# Substitutions in a nanobody against PqqD

The target is coenzyme PQQ synthesis protein D (PqqD) from Desulfofustis.

Target sequence: MKNTAVPVVNPDYLVEQFDNEVVLFSLNGAEVVALNQTAHLVWRLCHEDLTVQEMIDLLSDTYPGQAEEIRADVLAALEKMAEHGIIELSDGS

Starting nanobody, numbered sequentially along the chain: QVQLVESGGGLVQAGGSLRLSCAASGSDFKILAMGWYRQAPGKQRELVAVIFKGVEPIYADSVEGRSTISSDNAKNTVYLQLSSLKPEDTAVYYCNAKAVRRGRRSELGVYWGQGTQVTVSS

A model of the two together, with the target as the first chain:
């Protein structure tokens, strides 16, 4: 996954919040994906037209001393969401 | 540019409470997150609490159960309620914001207030 990529949210998913849980539903109802706290935060940042590297930088500045864990967690969240079709990675289309 | 103004600091006895506030102002920006950091003399700045828009707040372990961060999005203002204060909570508390400039391309900016002193006496 290139750090210059810009994740683009798939508009065919709807979001629902249930108490302490965020769940995404595909429009055809075939996919249901629960997001943990980290994945939910990353998904929200995908709406802001940021590169992968900009997301990592923003979060690393927010949580000093955890940059290596943050990088790994962000990349893992993006890979999982891309695998389920929740996001697509592009060069900024 | 974004300007941040903190208020609510002061002297309080151990076991007491304080409410800090931080108002963000400026033009042509969208705030993604606001939070509070603190720095005691001779120590590194550390996170206290942060709130990203649309996401549940995140707290440092050192203030777990003793702090609440909240926001008033209409006023671009964040609040930090501190309770059960201890002398080790004595520090300068800084407001922080992460914002993007409105325009064709997002440009992420990190902004800091000048800080407000909190002093907890035993």
């Amino acid at each position: 996954m290139k750090n210059t990529a810009v994740p683009v949210v798939n508009p065919d998913y709807l979001v629902e919040q249930f108490d302490n849980e965020v769940v995404l539903f595909s429009l055809n109802g075939a996919e249901v994906v629960a997001l943990n706290q980290t994945a939910h935060l990353v998904w929200r940042l995908c709406h802001e037209d940021l590169t992968v590297q900009e997301m990592i930088d923003l979060l690393s500045d927010t949580y000093p001393g955890q940059a290596e864990e943050i990088r790994a967690d962000v990349l893992a969240a993006l890979e999982k969401m891309a695998e389920h079709g929740i996001i697509e990675l592009s060069d900024g289309s | 540019q974004v300007q941040l103004v903190e208020s609510g600091g002061g002297l309080v006895q151990a076991g007491g409470s304080l409410r800090l506030s931080c108002a963000a102002s400026g033009s042509d920006f969208k705030i993604l997150a606001m939070g509070w950091y603190r720095q005691a003399p001779g120590k590194q700045r550390e996170l206290v609490a942060v709130i990203f828009k649309g996401v549940e707040p995140i707290y440092a372990d050192s203030v777990e159960g003793r702090s609440t961060i909240s926001s008033d999005n209409a006023k671009n203002t964040v609040y930090l309620q501190l309770s059960s204060l201890k002398p080790e909570d004595t520090a300068v508390y800084y407001c922080n914001a992460k914002a993007v400039r409105r325009g064709r391309r997002s440009e992420l900016g990190v902004y800091w207030g000048q800080g407000t002193q909190v002093t907890v006496s035993s």

All structures and binding changes here come from computational prediction, and none is measured.

## Trial 1: G54R

The binder's Gly54, in CDR2, only grazes the target's His40 and Arg44. With arginine here, the design ranks far lower and has no reliable predicted pose. A long, positive side chain may be hard to fit beside Arg44, or the loop may need glycine's backbone freedom.

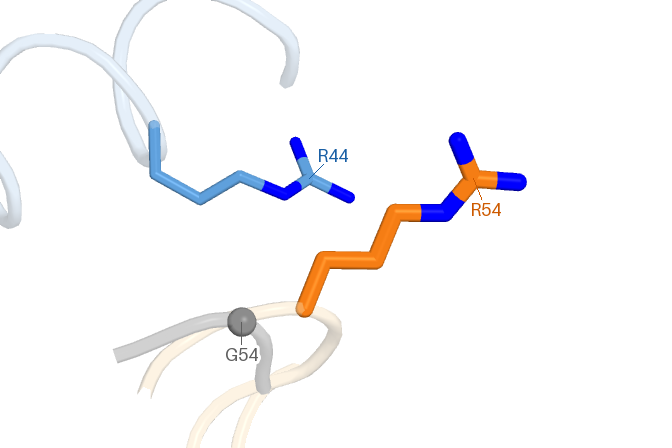
G54R near the target's Arg44, with the old side chain in gray, the new one in orange and target residues in blue. The close-ups each come from a single predicted structure, whose polar contacts are dashed; only those that persist from model to model count as bonds in the text.

## Trial 2: K30R+E56L

The binder's Lys30 in CDR1 forms a salt bridge with the target's Glu48, while Glu56 in CDR2 has no lasting contact. Predicted affinity decreases. Arg30 keeps the bridge and adds a hydrogen bond to the Glu48 backbone, and Leu56 rests on the target's Leu41. Other contacts shift, with the binder's Val55 leaving the target's Arg44, but neither substitution can be singled out as the cause.

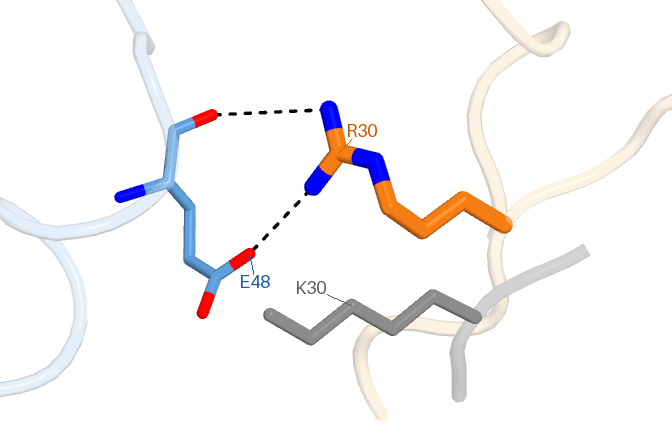
K30R beside the target's Glu48.

## Trial 3: P57G+L108T

The binder's Pro57 in CDR2 makes no persistent contact, and Leu108 in CDR3 lies against the target's Leu58. The pair is predicted to bind more weakly. Gly57 stays free, and Thr108 meets the target's Glu54 and Leu58, but the binder's Phe52 loses the target's Leu58 and Thr62. A looser CDR2 or a more polar residue 108 could be responsible.

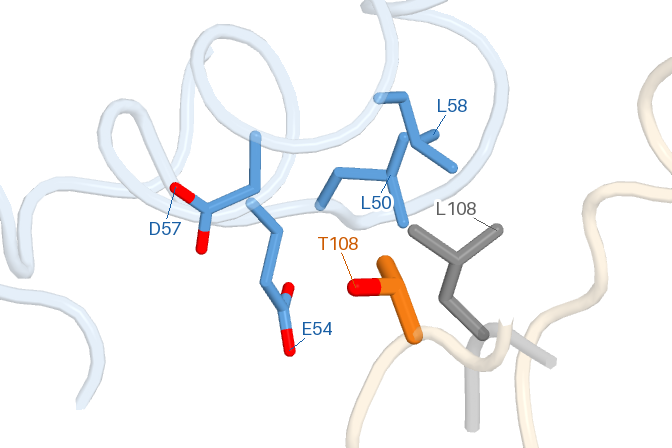
L108T among the target's Leu50, Glu54, Asp57 and Leu58.

## Trial 4: P57N

The binder's Pro57, which has no regular partner on the target, becomes asparagine. The ranking is essentially unchanged. Asn57 finds no partner either, so proline appears dispensable in this setting. The starting design remains the parent sequence.

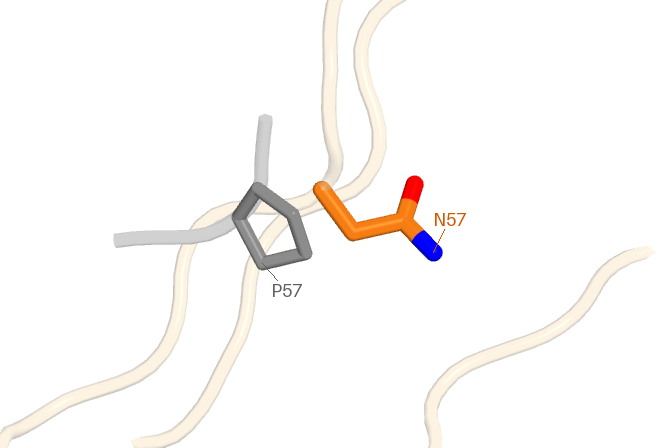
P57N, with no target residue near enough to be drawn.

## Trial 5: F52W+E56R

In the binder's CDR2, Phe52 sits against the target's Leu41, Leu58, Leu59 and Thr62, while Glu56 has no stable contact. This design ranks higher and becomes the parent sequence.

Trp52 keeps those partners, reaches the target's Leu45 and hydrogen-bonds to its Tyr63. The larger ring plausibly fills this leucine-rich patch better while offering an NH donor. Arg56 hydrogen-bonds to the target's backbone at Phe18 and Asp19. This trial alone cannot divide the credit.

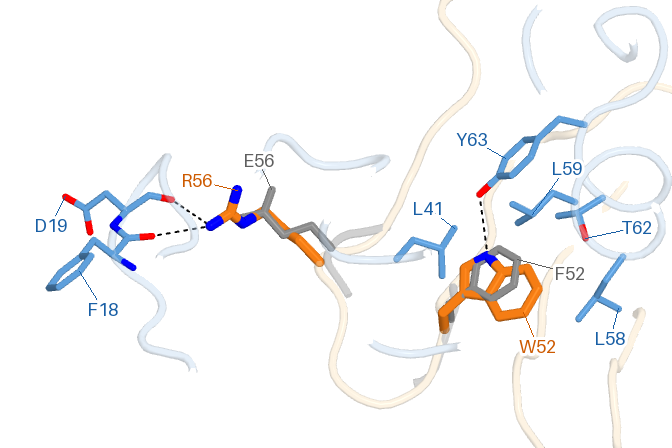
F52W+E56R with the target's Phe18, Asp19, Leu41, Leu58, Leu59, Thr62 and Tyr63.

## Trial 6: G54S+R105Y

The binder's Gly54 brushes the target's Gln17, His40 and Arg44. In CDR3, Arg105 forms salt bridges with the target's Asp49 and Glu54 and hydrogen-bonds to the Asp49 backbone. Predicted affinity decreases sharply. Ser54 only skims His40 and Arg44, and Tyr105 holds no contact. The lost bridges could matter, though trial 1 also casts suspicion on replacing the glycine.

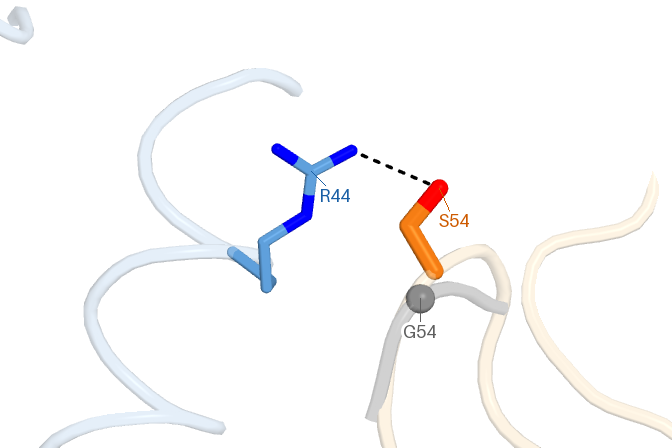
G54S near the target's Arg44.

## Trial 7: R105K

Lysine replaces the binder's Arg105, which bridges to the target's Asp49 and Glu54. The design ranks level with the parent sequence. Lys105 leans on Asp49 without either salt bridge, suggesting that the bridges contribute little.

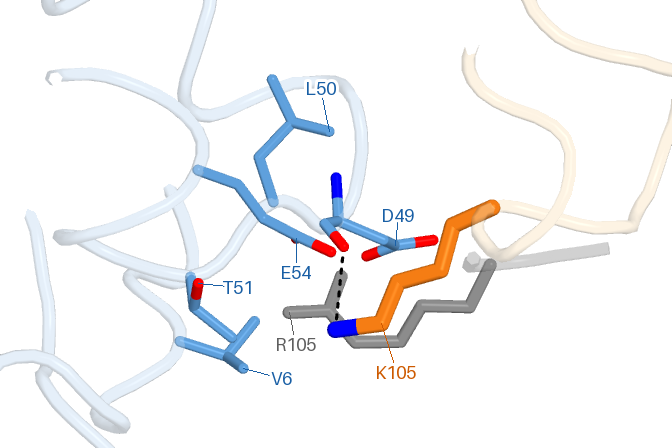
R105K with the target's Val6, Asp49, Leu50, Thr51 and Glu54.

## Trial 8: S106T

The binder's Ser106, in CDR3 and without a consistent target contact, becomes threonine. Predicted affinity hardly moves. Thr106 just reaches the target's Glu48, Asp49 and Leu50, probably too lightly to matter.

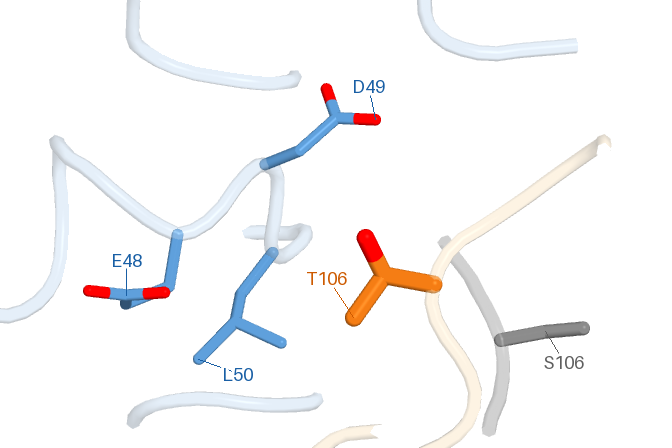
S106T near the target's Glu48, Asp49 and Leu50, with the old binder superposed on the new pose.

## Trial 9: P57T

Threonine replaces the binder's Pro57, which in this parent sequence grazes the target's Gln37. The design ranks far lower, and its placement on the target becomes uncertain. So faint a contact does not explain the drop. Asparagine was tolerated in the starting design, so threonine's branching or the altered CDR2 neighbours may be involved.

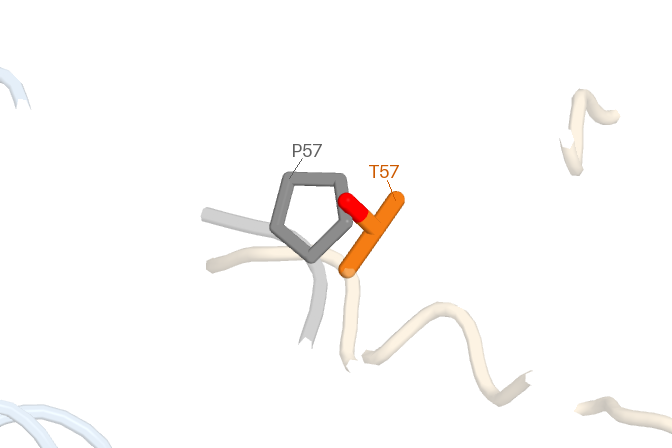
P57T, with no target residue within drawing range.

## Trial 10: R105S+V110I

In the binder's CDR3, Arg105 pairs with the target's Asp49 and Glu54, and Val110 rests on its Asp61. Predicted affinity stays about the same. Ser105 gives up the contacts, while Ile110 keeps Asp61 and adds the target's Leu58. The effects could cancel, but trial 7 already suggests that the bridges are expendable.

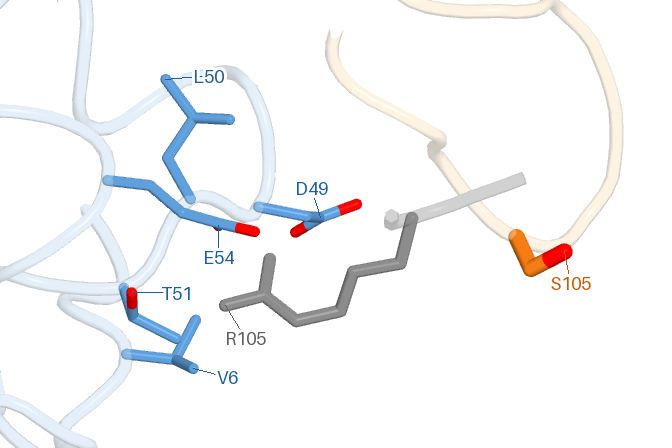
R105S with the target's Val6, Asp49, Leu50, Thr51 and Glu54.

## Trial 11: K30Q

Glutamine replaces the binder's Lys30, which lies along the target's Glu48 and forms a salt bridge with it. The ranking holds roughly steady. Gln30 keeps only a glancing contact, while the binder's Leu108 picks up the target's Leu50 and Glu54. The charge pair seems optional, perhaps because water competes for it.

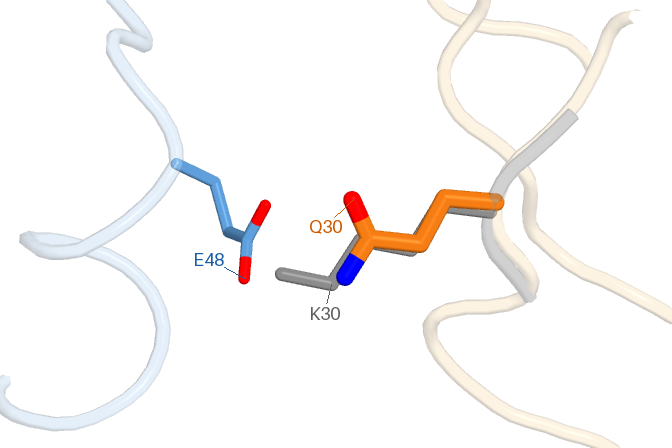
K30Q beside the target's Glu48.

## Trial 12: R56L

The binder's Arg56, hydrogen-bonded to the target's backbone at Phe18 and Asp19, becomes leucine. The design is predicted to bind about as tightly as the parent sequence. Leu56 merely brushes the target's Gln17 and Asp19. This points to Trp52 as the likelier source of the gain in trial 5, although removing Glu56 may also have helped.

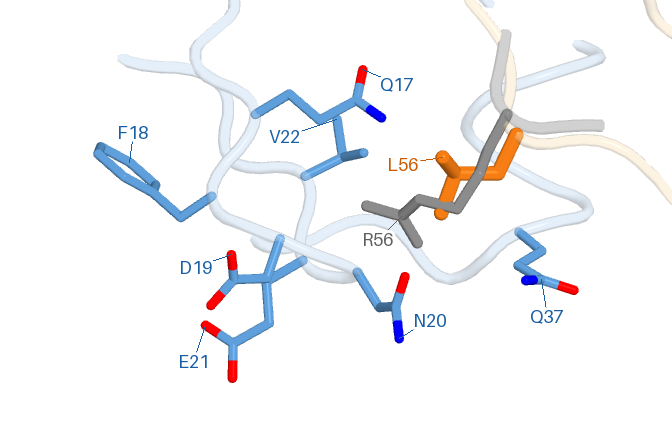
R56L with the target's Gln17, Phe18, Asp19, Asn20, Glu21, Val22 and Gln37.

## Trial 13: L108P

Proline replaces the binder's Leu108, which contacts the target's Leu58. Predicted affinity increases, and the substitution is carried forward. Pro108 nestles against the target's Leu50, Glu54 and Leu58, while the binder's Trp52 lets go of Leu58. Leucine reached the same residues in trial 11 without a net gain, so proline's stiffening of CDR3 may matter more than the added contacts.

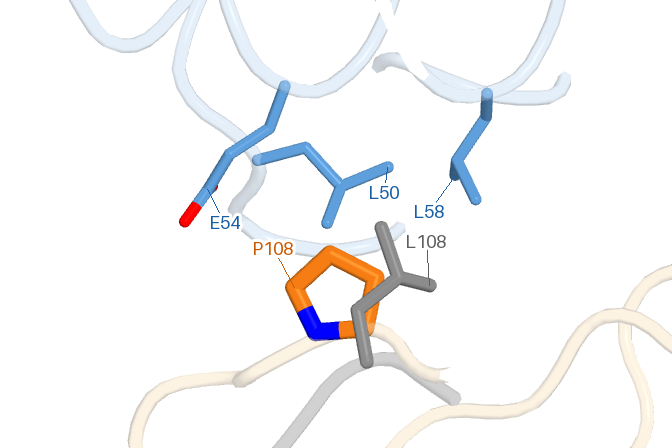
L108P against the target's Leu50, Glu54 and Leu58.

## Trial 14: R56K

The binder's Arg56, now hydrogen-bonded to the backbone of the target's Asp19, becomes lysine. No appreciable change in ranking follows. Lys56 bonds to the target's Asn20 instead. As with leucine, this loop of the target seems to demand no particular partner.

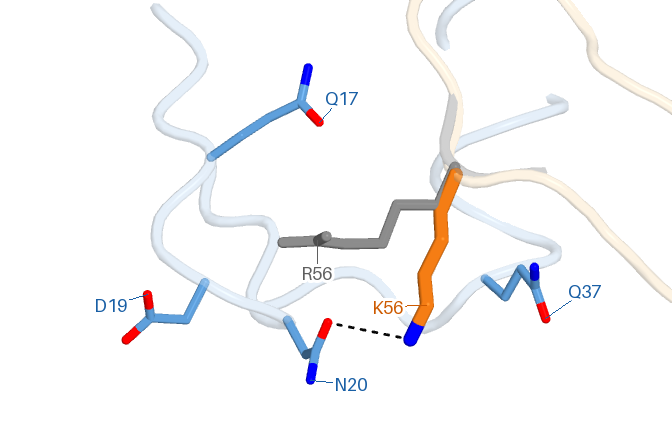
R56K with the target's Gln17, Asp19, Asn20 and Gln37.

## Trial 15: R105K

Lysine is tried in the Pro108 parent sequence, where the binder's Arg105 forms a salt bridge with the target's Glu54. Predicted affinity is effectively unchanged. Lys105 keeps no lasting contact, further evidence that this bridge adds little.

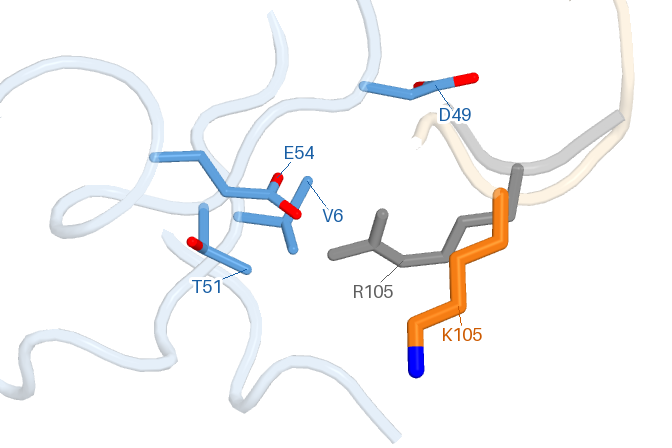
R105K with the target's Val6, Asp49, Thr51 and Glu54.

## Trial 16: S106A

Alanine replaces the binder's Ser106, which now hydrogen-bonds to the backbone of the target's Glu48. The two designs rank about equally. Ala106 trades that bond for contact with the target's Asp49, and the position appears to accept various small residues.

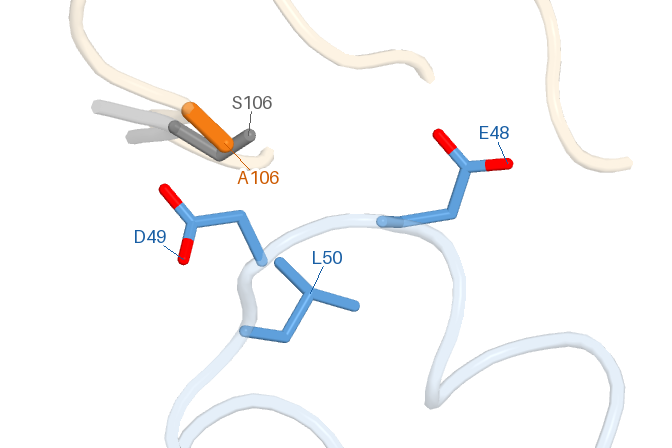
S106A beside the target's Glu48, Asp49 and Leu50.

## Trial 17: I58S

The binder's Ile58, in CDR2, presses against the target's Gln37 and Tyr63. With serine in its place, the design is predicted to bind more tightly and becomes the parent sequence. Ser58 has only faint contact with either residue, so added packing cannot explain the gain. A small polar side chain may relieve crowding or better suit these polar neighbours.

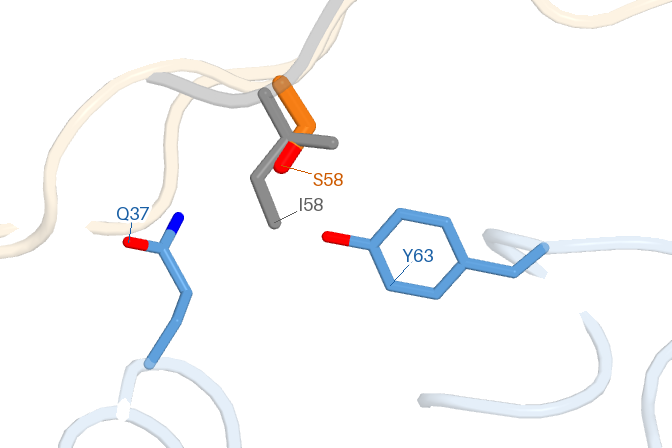
I58S near the target's Gln37 and Tyr63.

## Trial 18: L32Y+G54S

The binder's Leu32 in CDR1 lies against the target's Glu48, and the Gly54 backbone hydrogen-bonds to the target's Gln17. The pair ranks far lower. Tyr32 extends to the target's Leu50 and Leu58 as well as Glu48, while Ser54 loses the hydrogen bond and only skims the target's Gln17, His40 and Arg44. Tyrosine may share the blame, but every design lacking Gly54 drops steeply, making its loss the likelier cause.

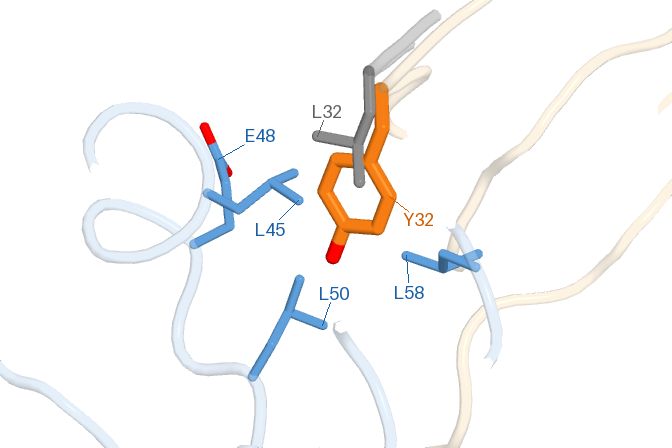
L32Y with the target's Leu45, Glu48, Leu50 and Leu58.

## The resulting design

The best design comes from trial 17 and carries F52W+E56R+I58S+L108P. It ranks far higher than the start, and its interface is predicted with confidence.

Final sequence: QVQLVESGGGLVQAGGSLRLSCAASGSDFKILAMGWYRQAPGKQRELVAVIWKGVRPSYADSVEGRSTISSDNAKNTVYLQLSSLKPEDTAVYYCNAKAVRRGRRSEPGVYWGQGTQVTVSS

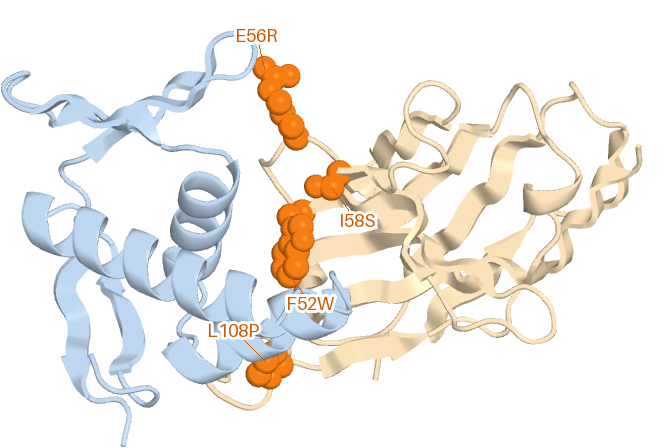
The whole final complex, with the target in pale blue, the binder in pale orange and side chains that differ from the start as orange spheres.

## What this target wants from a binder

The predictions favor a large aromatic residue at binder position 52, where tryptophan covers the target's Leu41, Leu45, Leu59 and Thr62 and hydrogen-bonds to Tyr63. They also favor compact, rigid proline at 108, against the target's Leu50, Glu54 and Leu58, and small, polar serine over isoleucine at binder position 58.

The binder's Tyr37, Leu47 and Val50 supply aromatic and aliphatic surface around the target's Thr62 and Tyr63. Its Val55 covers the target's His40, Leu41 and Arg44, and its Lys98 bonds to the target's Asp61 and Thr62. These binder positions were never varied, so their importance is inferred from contacts alone.

Binder positions 30, 56, 105 and 106 each accept some substitutions with little predicted change, even when salt bridges or hydrogen bonds are lost. The predictions argue against replacing the binder's Gly54 or placing threonine at 57, and against the pairs K30R+E56L and P57G+L108T. Overall, they favor hydrophobic fit on the target's helices and an uncrowded CDR2 over additional polar contacts at the rim.